# Minibinder mutations against the 4-fold beta flower protein from Clostridia

Target sequence: MVIYYNKRGKASVYFQNKHIFDLKGIPLAFVNNNAVYNLRGKHLGYFENGWIRDKYNRAVLYTDSYTGFGPVPPIHEIAPIPSIPAIPPIPPIPPIAPIPPVATSTWSTIDALEFFEQ

Starting binder, the initial reference: SNLMPMEQIEDQFDGYIVPLNELLEEAEEEGDSKKGKMARKKAKKQFKNMKKHFKRVKKLMSKKQIKELKKWLLKKANKYSRKFVDDLFKGYQ

In silico complex, binder last:
């Protein structure tokens, strides 16, 4: 289980077993080949180097082990203990993800939880 | 079907055209400065990635979808990126 923090340093989601959950254990997304998809199979963005990024390759969320291009994240809160994850639905076959755009050192304009609601 | 839905095509290429517009605007604003030269270099890399992806996925698009994508991208392009969009579709009229 790996906790991801938003641009304000607040624990927002966690990653476990190729899935992303809110802190109440509700599945939000799945990861395949460094791409993030919602549960209906829409490509949302990228998953690499301790970052979750949007479709423009701008940062949405980070974890303690982040590397590479990105904004300097704030000191994050001490994360609450998340709930045990619910069993996620079987993911659809994901579409081909685009070659990532040129990486930037900027934050996405989208809110971290809104990012998963697309 | 083996064809990619048009909504997905537009979503994927939005990811390229929006940052390309921003980099080309920055390059123009900064001129021959160090920042301007870097923005131009990044814009060229961005277009290269866009072109590579287009070559990858064009086999998943009909001739009609390719024409629609060109129209859609020209609407999204700014005055600096229009020539890049035209170059992307060289040979598709």
């Amino acid at each position: 289980m790996v906790i991801y923090y938003n641009k304000r340093g607040k624990a927002s989601v966690y990653f476990q077993n190729k899935h992303i959950f809110d802190l109440k254990g509700i599945p939000l997304a799945f990861v395949n080949n460094n791409a993030v998809y919602n549960l209906r199979g829409k490509h949302l963005g990228y998953f690499e180097n301790g970052w979750i990024r949007d479709k423009y390759n701008r940062a949405v969320l980070y974890t303690d082990s982040y590397t590479g291009f990105g904004p300097v994240p704030p000191i994050h809160e001490i994360a609450p203990i998340p709930s045990i994850p619910a069993i996620p639905p079987i993911p659809p076959i994901p579409p081909i993800a685009p070659i990532p755009p040129v990486a930037t050192s900027t934050w996405s304009t989208i809110d971290a939880l809104e990012f998963f609601e697309q | 079907s083996n064809l990619m839905p048009m909504e997905q095509i537009e979503d994927q290429f939005d990811g390229y055209i929006v940052p390309l517009n921003e980099l080309l605007e920055e390059a123009e604003e900064e001129g021959d400065s160090k920042k301007g030269k870097m923005a131009r270099k990044k814009a060229k890399k961005q277009f290269k990635n866009m072109k590579k992806h287009f070559k990858r996925v064009k086999k998943l698009m009909s001739k009609k979808q390719i024409k629609e994508l060109k129209k859609w991208l020209l609407k999204k392009a700014n005055k600096y990126s229009r020539k890049f969009v035209d170059d992307l579709f060289k040979g598709y009229q």

All structures and binding effects here are model predictions, and experiments could show otherwise.

## Candidate 1: D14A and R56M

The binder bearing D14A and R56M is predicted to engage the target far less tightly than the reference. In the binder's first helix, Asp14 forms a salt bridge with target Lys55 and a hydrogen bond with target Tyr56. In its second helix, Arg56 hydrogen-bonds to the target's Ala97 backbone. Neither replacement can make these bonds, and no reliable binding pose emerges. Both mutations are dropped.

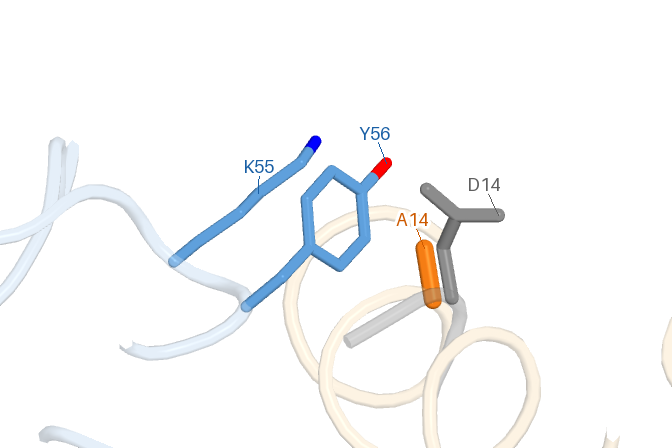
D14A beside target Lys55 and Tyr56, with the old side chain gray, the new one orange and the target blue. Here and below, any dashes link polar atoms that lie close in one sampled model; a bond that most other predictions lack is treated as absent in the text.

## Candidate 2: K52R and H53N

Should K52R and H53N be adopted, the target is expected to be held much more tightly. Arg52 rests on target Ile99, as lysine did. Asn53 keeps histidine's contact with target Pro98 and adds a hydrogen bond to the Ile99 backbone. That bond may help offset the loss of binder Asp11's salt bridge to target Lys55, though neither mutation is tested alone. This becomes the reference.

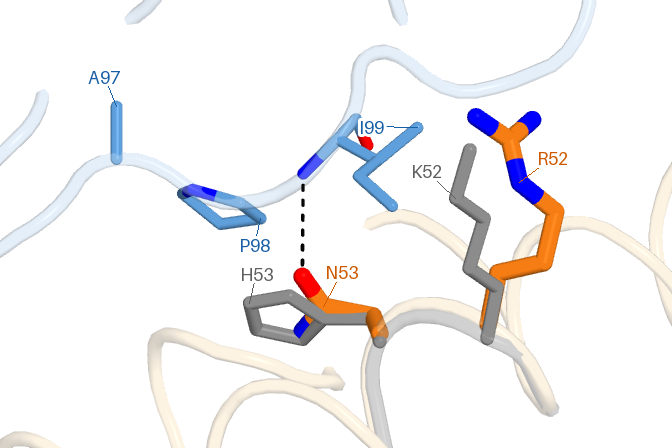
H53N and K52R with target Ala97, Pro98 and Ile99.

## Candidate 3: N49L

With N49L on this binder, the model predicts tighter binding. The second-helix side chain shifts from target Ile99 to Pro101 and Val102. Both are nonpolar, so leucine probably suits them better than a polar amide would. N49L is carried forward.

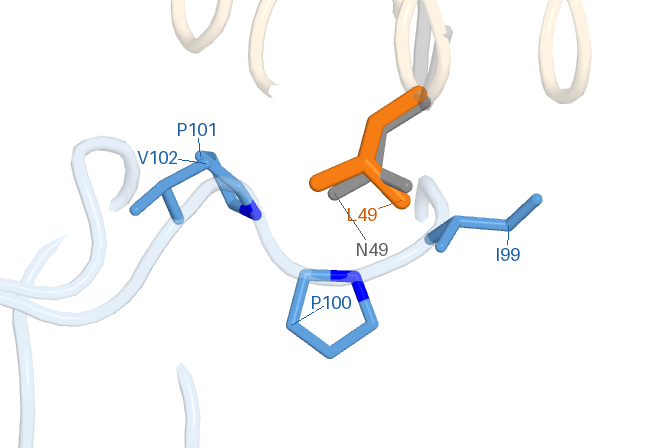
N49L along target Ile99 to Val102.

## Candidate 4: G15I, P19F and K45R

Under the G15I, P19F and K45R variant, interaction with the target is predicted to be strongly disfavoured. Ile15 and Phe19 both lie against target Tyr56 and Pro101, where glycine only grazed and proline met just Tyr56. Arg45 retains the contact with target Val102. However, binder Asp14 loses its salt bridge and hydrogen bond, suggesting that the added bulk disturbs the neighbouring polar site. The reference stands.

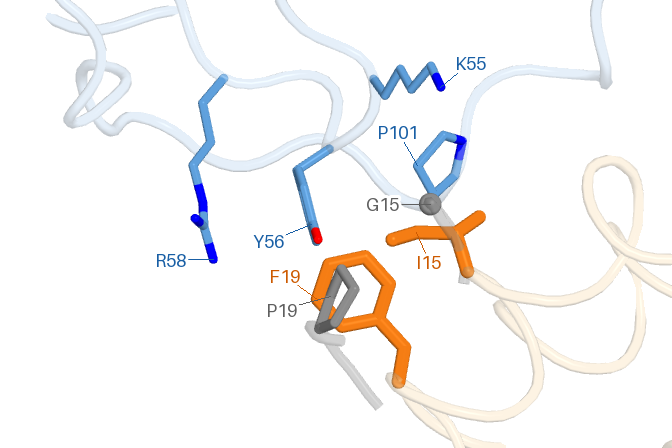
G15I and P19F near target Lys55, Tyr56, Arg58 and Pro101.

## Candidate 5: D11K, E22V and K45E

Together, D11K, E22V and K45E make the binder's modelled binding far worse. In the reference, Asp11 pairs with target Lys42, Glu22 pairs with target Arg58, and Lys45 touches target Val102. The candidate has no dependable pose. Removing acids that face basic residues is a plausible cause, and Lys11 could add repulsion. None is kept.

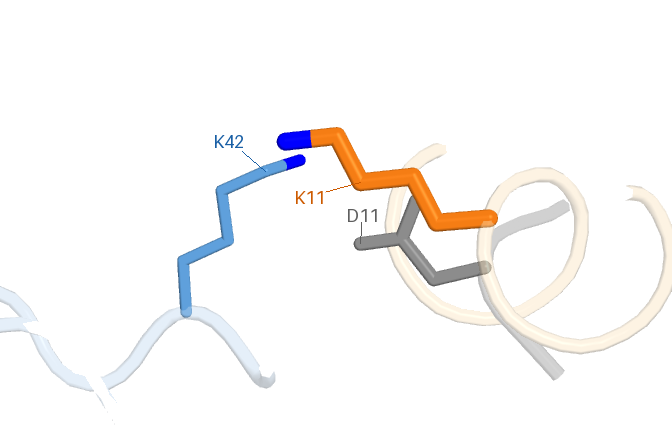
D11K near target Lys42, with the variant laid onto the earlier design's pose.

## Candidate 6: R56W

Predicted affinity for the R56W variant falls sharply. Arginine reaches the target's Ala97 backbone and lies along Ile99, whereas tryptophan finds no lasting contact. Binder Asp11 regains its salt bridge to target Lys55, to little apparent benefit. This single mutation suggests that arginine's flexible reach and hydrogen-bonding tip matter here, and Arg56 stays.

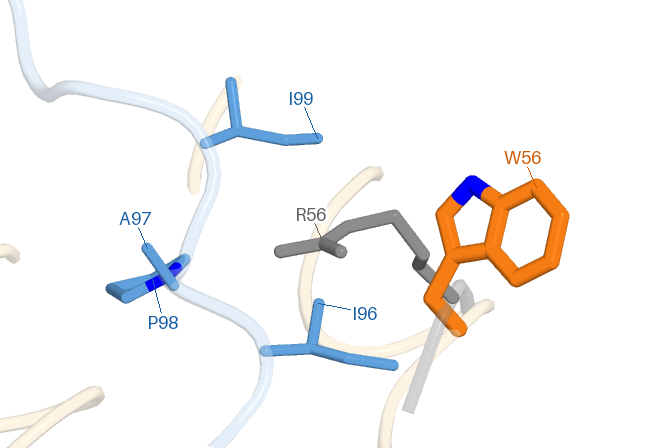
R56W beside target Ile96 to Ile99.

## Candidate 7: K45A and R56F

The binder bearing K45A and R56F is computed to engage the target less tightly than the reference. Phe56 preserves the contact with target Ile99 but cannot hydrogen-bond to Ala97, while the short Ala45 only brushes target Val102. Either loss could contribute, and both mutations are set aside.

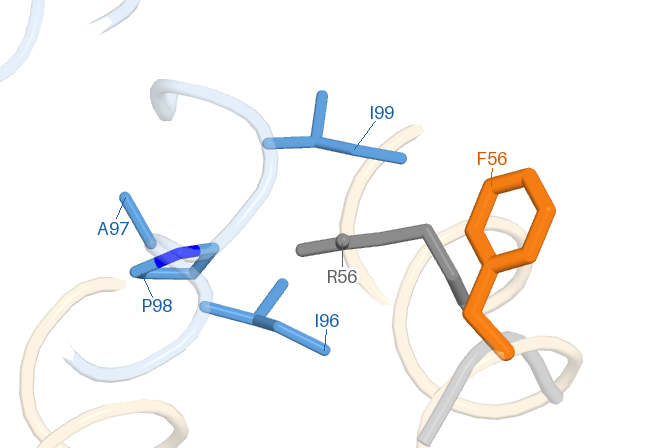
R56F beside target Ile96 to Ile99.

## Candidate 8: P19V, Q46N and Y92D

Should P19V, Q46N and Y92D be adopted, a tighter hold on the target is predicted. Val19 extends proline's contact with target Tyr56 to Pro101. The shorter Asn46 gives up Pro101 but still touches Val102 and hydrogen-bonds to its backbone. Loop position 92 has no persistent target contact before or after. Binder Tyr16 also settles on target Ile99, and binder Lys42 on Val102. The gain may reflect a snugger overall fit, and all three mutations enter the reference.

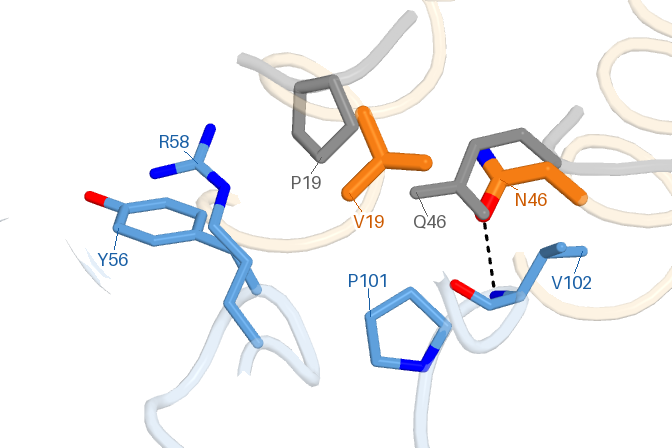
Q46N and P19V with target Tyr56, Arg58, Pro101 and Val102.

## Candidate 9: D14Y and V19I

With D14Y and V19I, the model has this binder gripping more loosely. Tyr14 leans on target Tyr56 but lacks aspartate's hydrogen bond to it and the salt bridge to target Lys55. Ile19 keeps Tyr56 and loses Pro101. Aromatic contact seems a poor trade for charge pairing, although V19I may share the cost. The reference is unchanged.

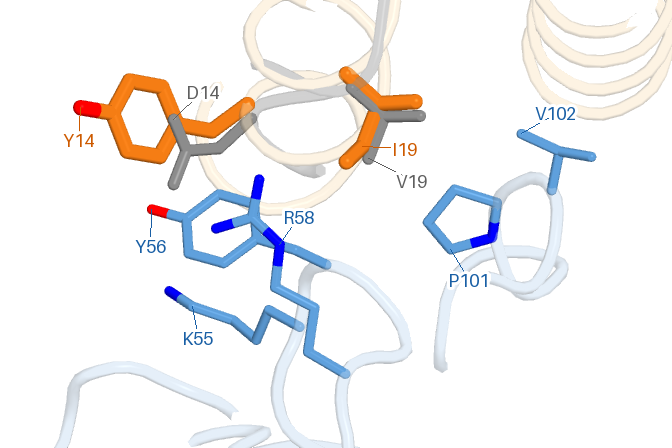
V19I and D14Y with target Lys55, Tyr56, Arg58, Pro101 and Val102.

## Candidate 10: L49V, N53M and L60W

Under the L49V, N53M and L60W variant, computed interaction is heavily disfavoured. Val49 retreats from target Pro101 and Val102 to Ile99. Met53 also touches Ile99, but without asparagine's backbone hydrogen bond. Loop residue Trp60 lies on target Ile96, which leucine hardly reached, while binder Gln12 loses its bond to that residue's backbone. The new nonpolar contacts apparently cannot replace those lost, and the candidate is dropped.

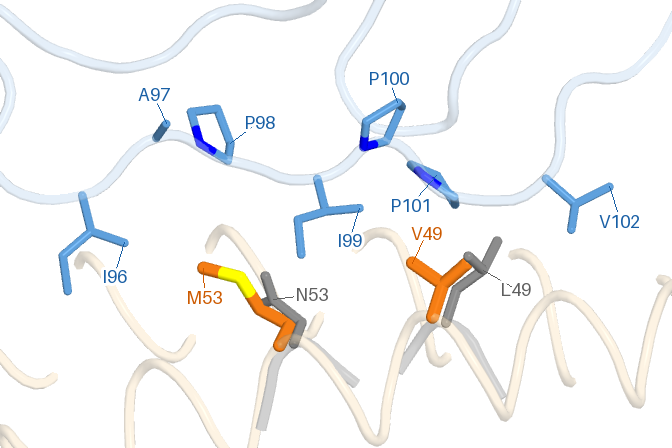
N53M and L49V along target Ile96 to Val102.

## Candidate 11: Q12W and V18M

Q12W and V18M make the binder bind far worse in the prediction. Trp12 spreads over target Ile96, Ala97 and Pro98 but forfeits glutamine's hydrogen bond to the Ile96 backbone. Met18 touches target Tyr56, as valine did. Binder Tyr16 also stops packing against Pro98 and Ile99, so the large ring may unsettle its neighbours. Neither mutation is retained.

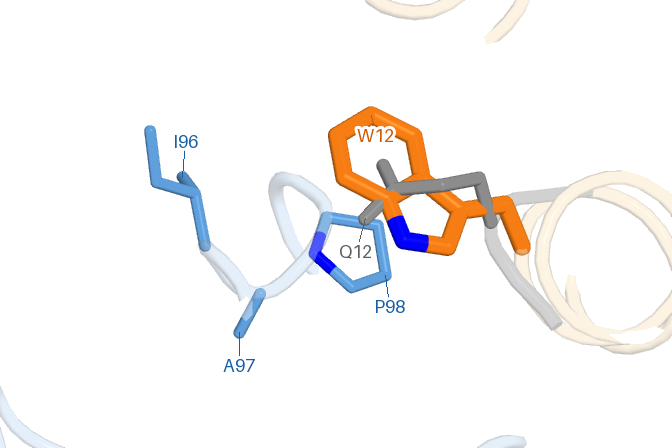
Q12W against target Ile96, Ala97 and Pro98.

## Candidate 12: D11L, Q12L and K45W

Predicted affinity for the D11L, Q12L and K45W variant drops steeply. In the reference, Asp11 now only skims the target, Gln12 bonds to the target's Ile96 backbone, and Lys45 rests on target Val102. Leucine cannot supply Gln12's bond, but with no trustworthy pose the cause remains uncertain. The reference stands.

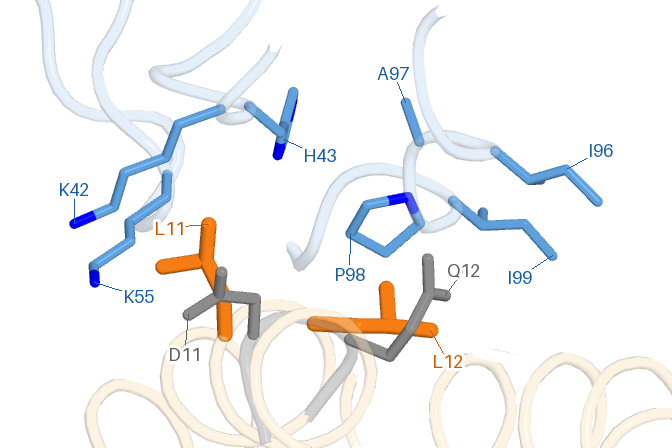
Q12L and D11L near target Lys42, His43, Lys55 and Ile96 to Ile99, with the variant laid onto the earlier design's pose.

## Candidate 13: Y16F

The binder bearing Y16F is expected to engage the target about as tightly as the reference. Without the hydroxyl, the hydrogen bond to the target's Ile99 backbone disappears. The ring still covers Ile99 and Pro101, and exchanges Pro98 for Pro100. Ring packing against prolines may therefore matter more than this particular bond. With no clear gain, Tyr16 stays.

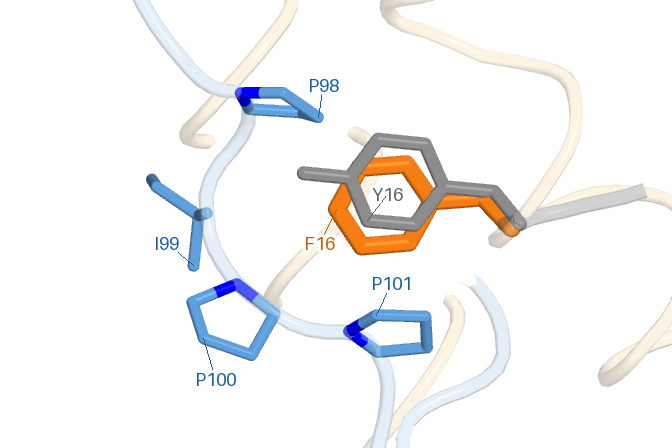
Y16F over target Pro98 to Pro101.

## Candidate 14: N46P and R56F

Should N46P and R56F be adopted, the modelled hold on the target becomes much weaker. Pro46 still touches target Val102 but loses the backbone hydrogen bond, and Phe56 keeps none of arginine's contacts. Binder Leu49 also leaves target Pro101 and Val102, possibly because proline distorts the second helix. Both mutations are discarded.

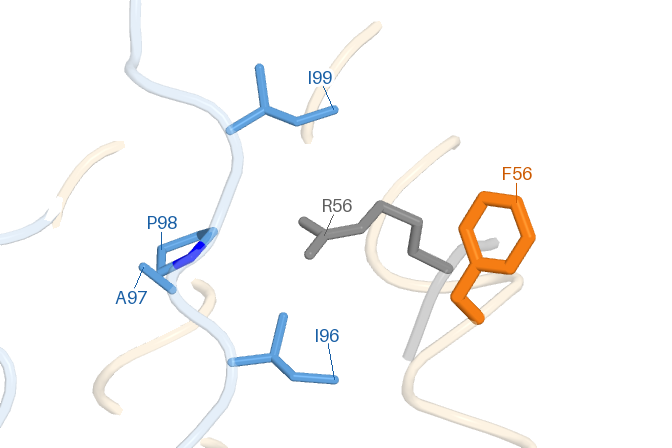
R56F near target Ile96 to Ile99.

## Candidate 15: Q12V, V18M and R56W

With Q12V, V18M and R56W, predicted binding is far looser. The mutations remove the side chains that hydrogen-bond to the target backbone at Ile96 and Ala97, and enlarge the one facing target Tyr56. No convincing pose results. R56W is already costly alone, so this says little about the other two. None is carried forward.

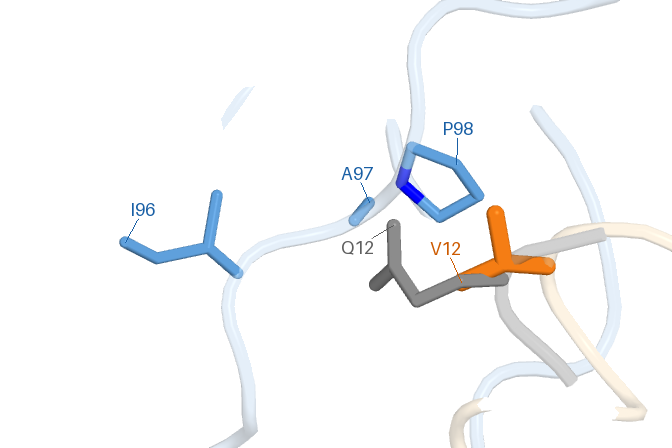
Q12V beside target Ile96, Ala97 and Pro98.

## Candidate 16: Q8L and Y16M

Under the Q8L and Y16M variant, interaction is predicted to be greatly disfavoured. Leu8 keeps glutamine's contact with target Pro95. Met16 touches target Ile99 and Pro101 but loses Pro98 and the backbone hydrogen bond, and binder Asp14 no longer bonds to target Tyr56. Since phenylalanine is tolerated at 16, the missing ring is a likelier cause than the missing hydroxyl, though Q8L may contribute. The reference is retained.

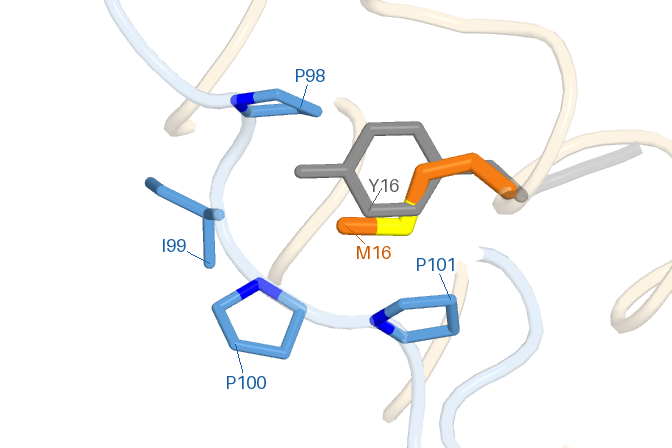
Y16M over target Pro98 to Pro101.

## Candidate 17: N46Q and N53H

N46Q and N53H, which restore starting residues, make modelled binding worse. Gln46 keeps the bond to target Val102 and regains Pro101, while binder Tyr16 and Val19 lose touch with that proline. His53 meets target Pro98 without bonding to the Ile99 backbone. This supports the asparagines as a pair, and both stay.

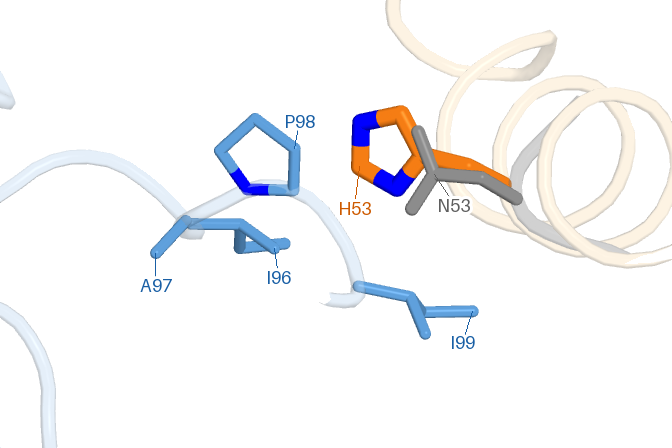
N53H beside target Ile96 to Ile99.

## What the predictions favour

Candidate 8 is the best design overall, with a confidently modelled interface and far better predicted binding than the start. It carries P19V, Q46N, N49L, K52R, H53N and Y92D.

Final sequence: SNLMPMEQIEDQFDGYIVVLNELLEEAEEEGDSKKGKMARKKAKKNFKLMKRNFKRVKKLMSKKQIKELKKWLLKKANKYSRKFVDDLFKGDQ

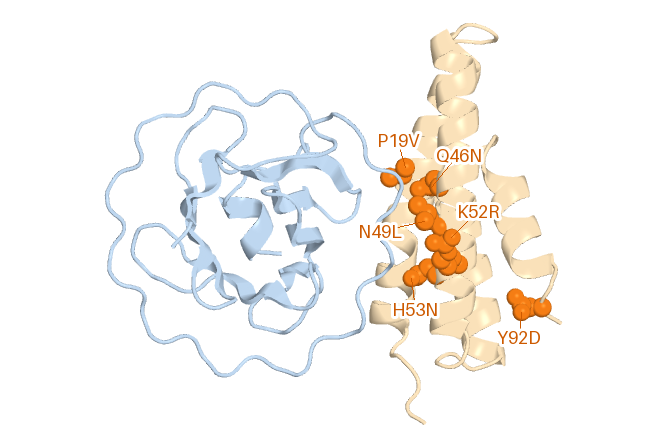
The final complex, with the target pale blue, the binder pale orange and the side chains that differ from the start as orange spheres.

The target's proline-rich loop, Pro95 to Val102, offers nonpolar side chains and accessible backbone. The predictions favour hydrogen-bonding binder side chains along it: Gln12 for Ile96, Arg56 for Ala97, Asn53 for Ile99 and Asn46 for Val102. Around these they favour an aromatic ring at 16 and leucine at 49, with binder Gln8, Lys42, Lys45 and Arg52 adding packing.

At the neighbouring patch, the favoured design sets acidic Asp14 and Glu22 against target Lys55 and Arg58, and compact Val18 and Val19 against target Tyr56. Much of this evidence comes from combined mutations, so individual contributions remain uncertain. Overall, the predictions argue against removing those acids, crowding positions 15 and 19, or trading the backbone-bonding side chains at 12, 46, 53 and 56 for hydrophobic ones.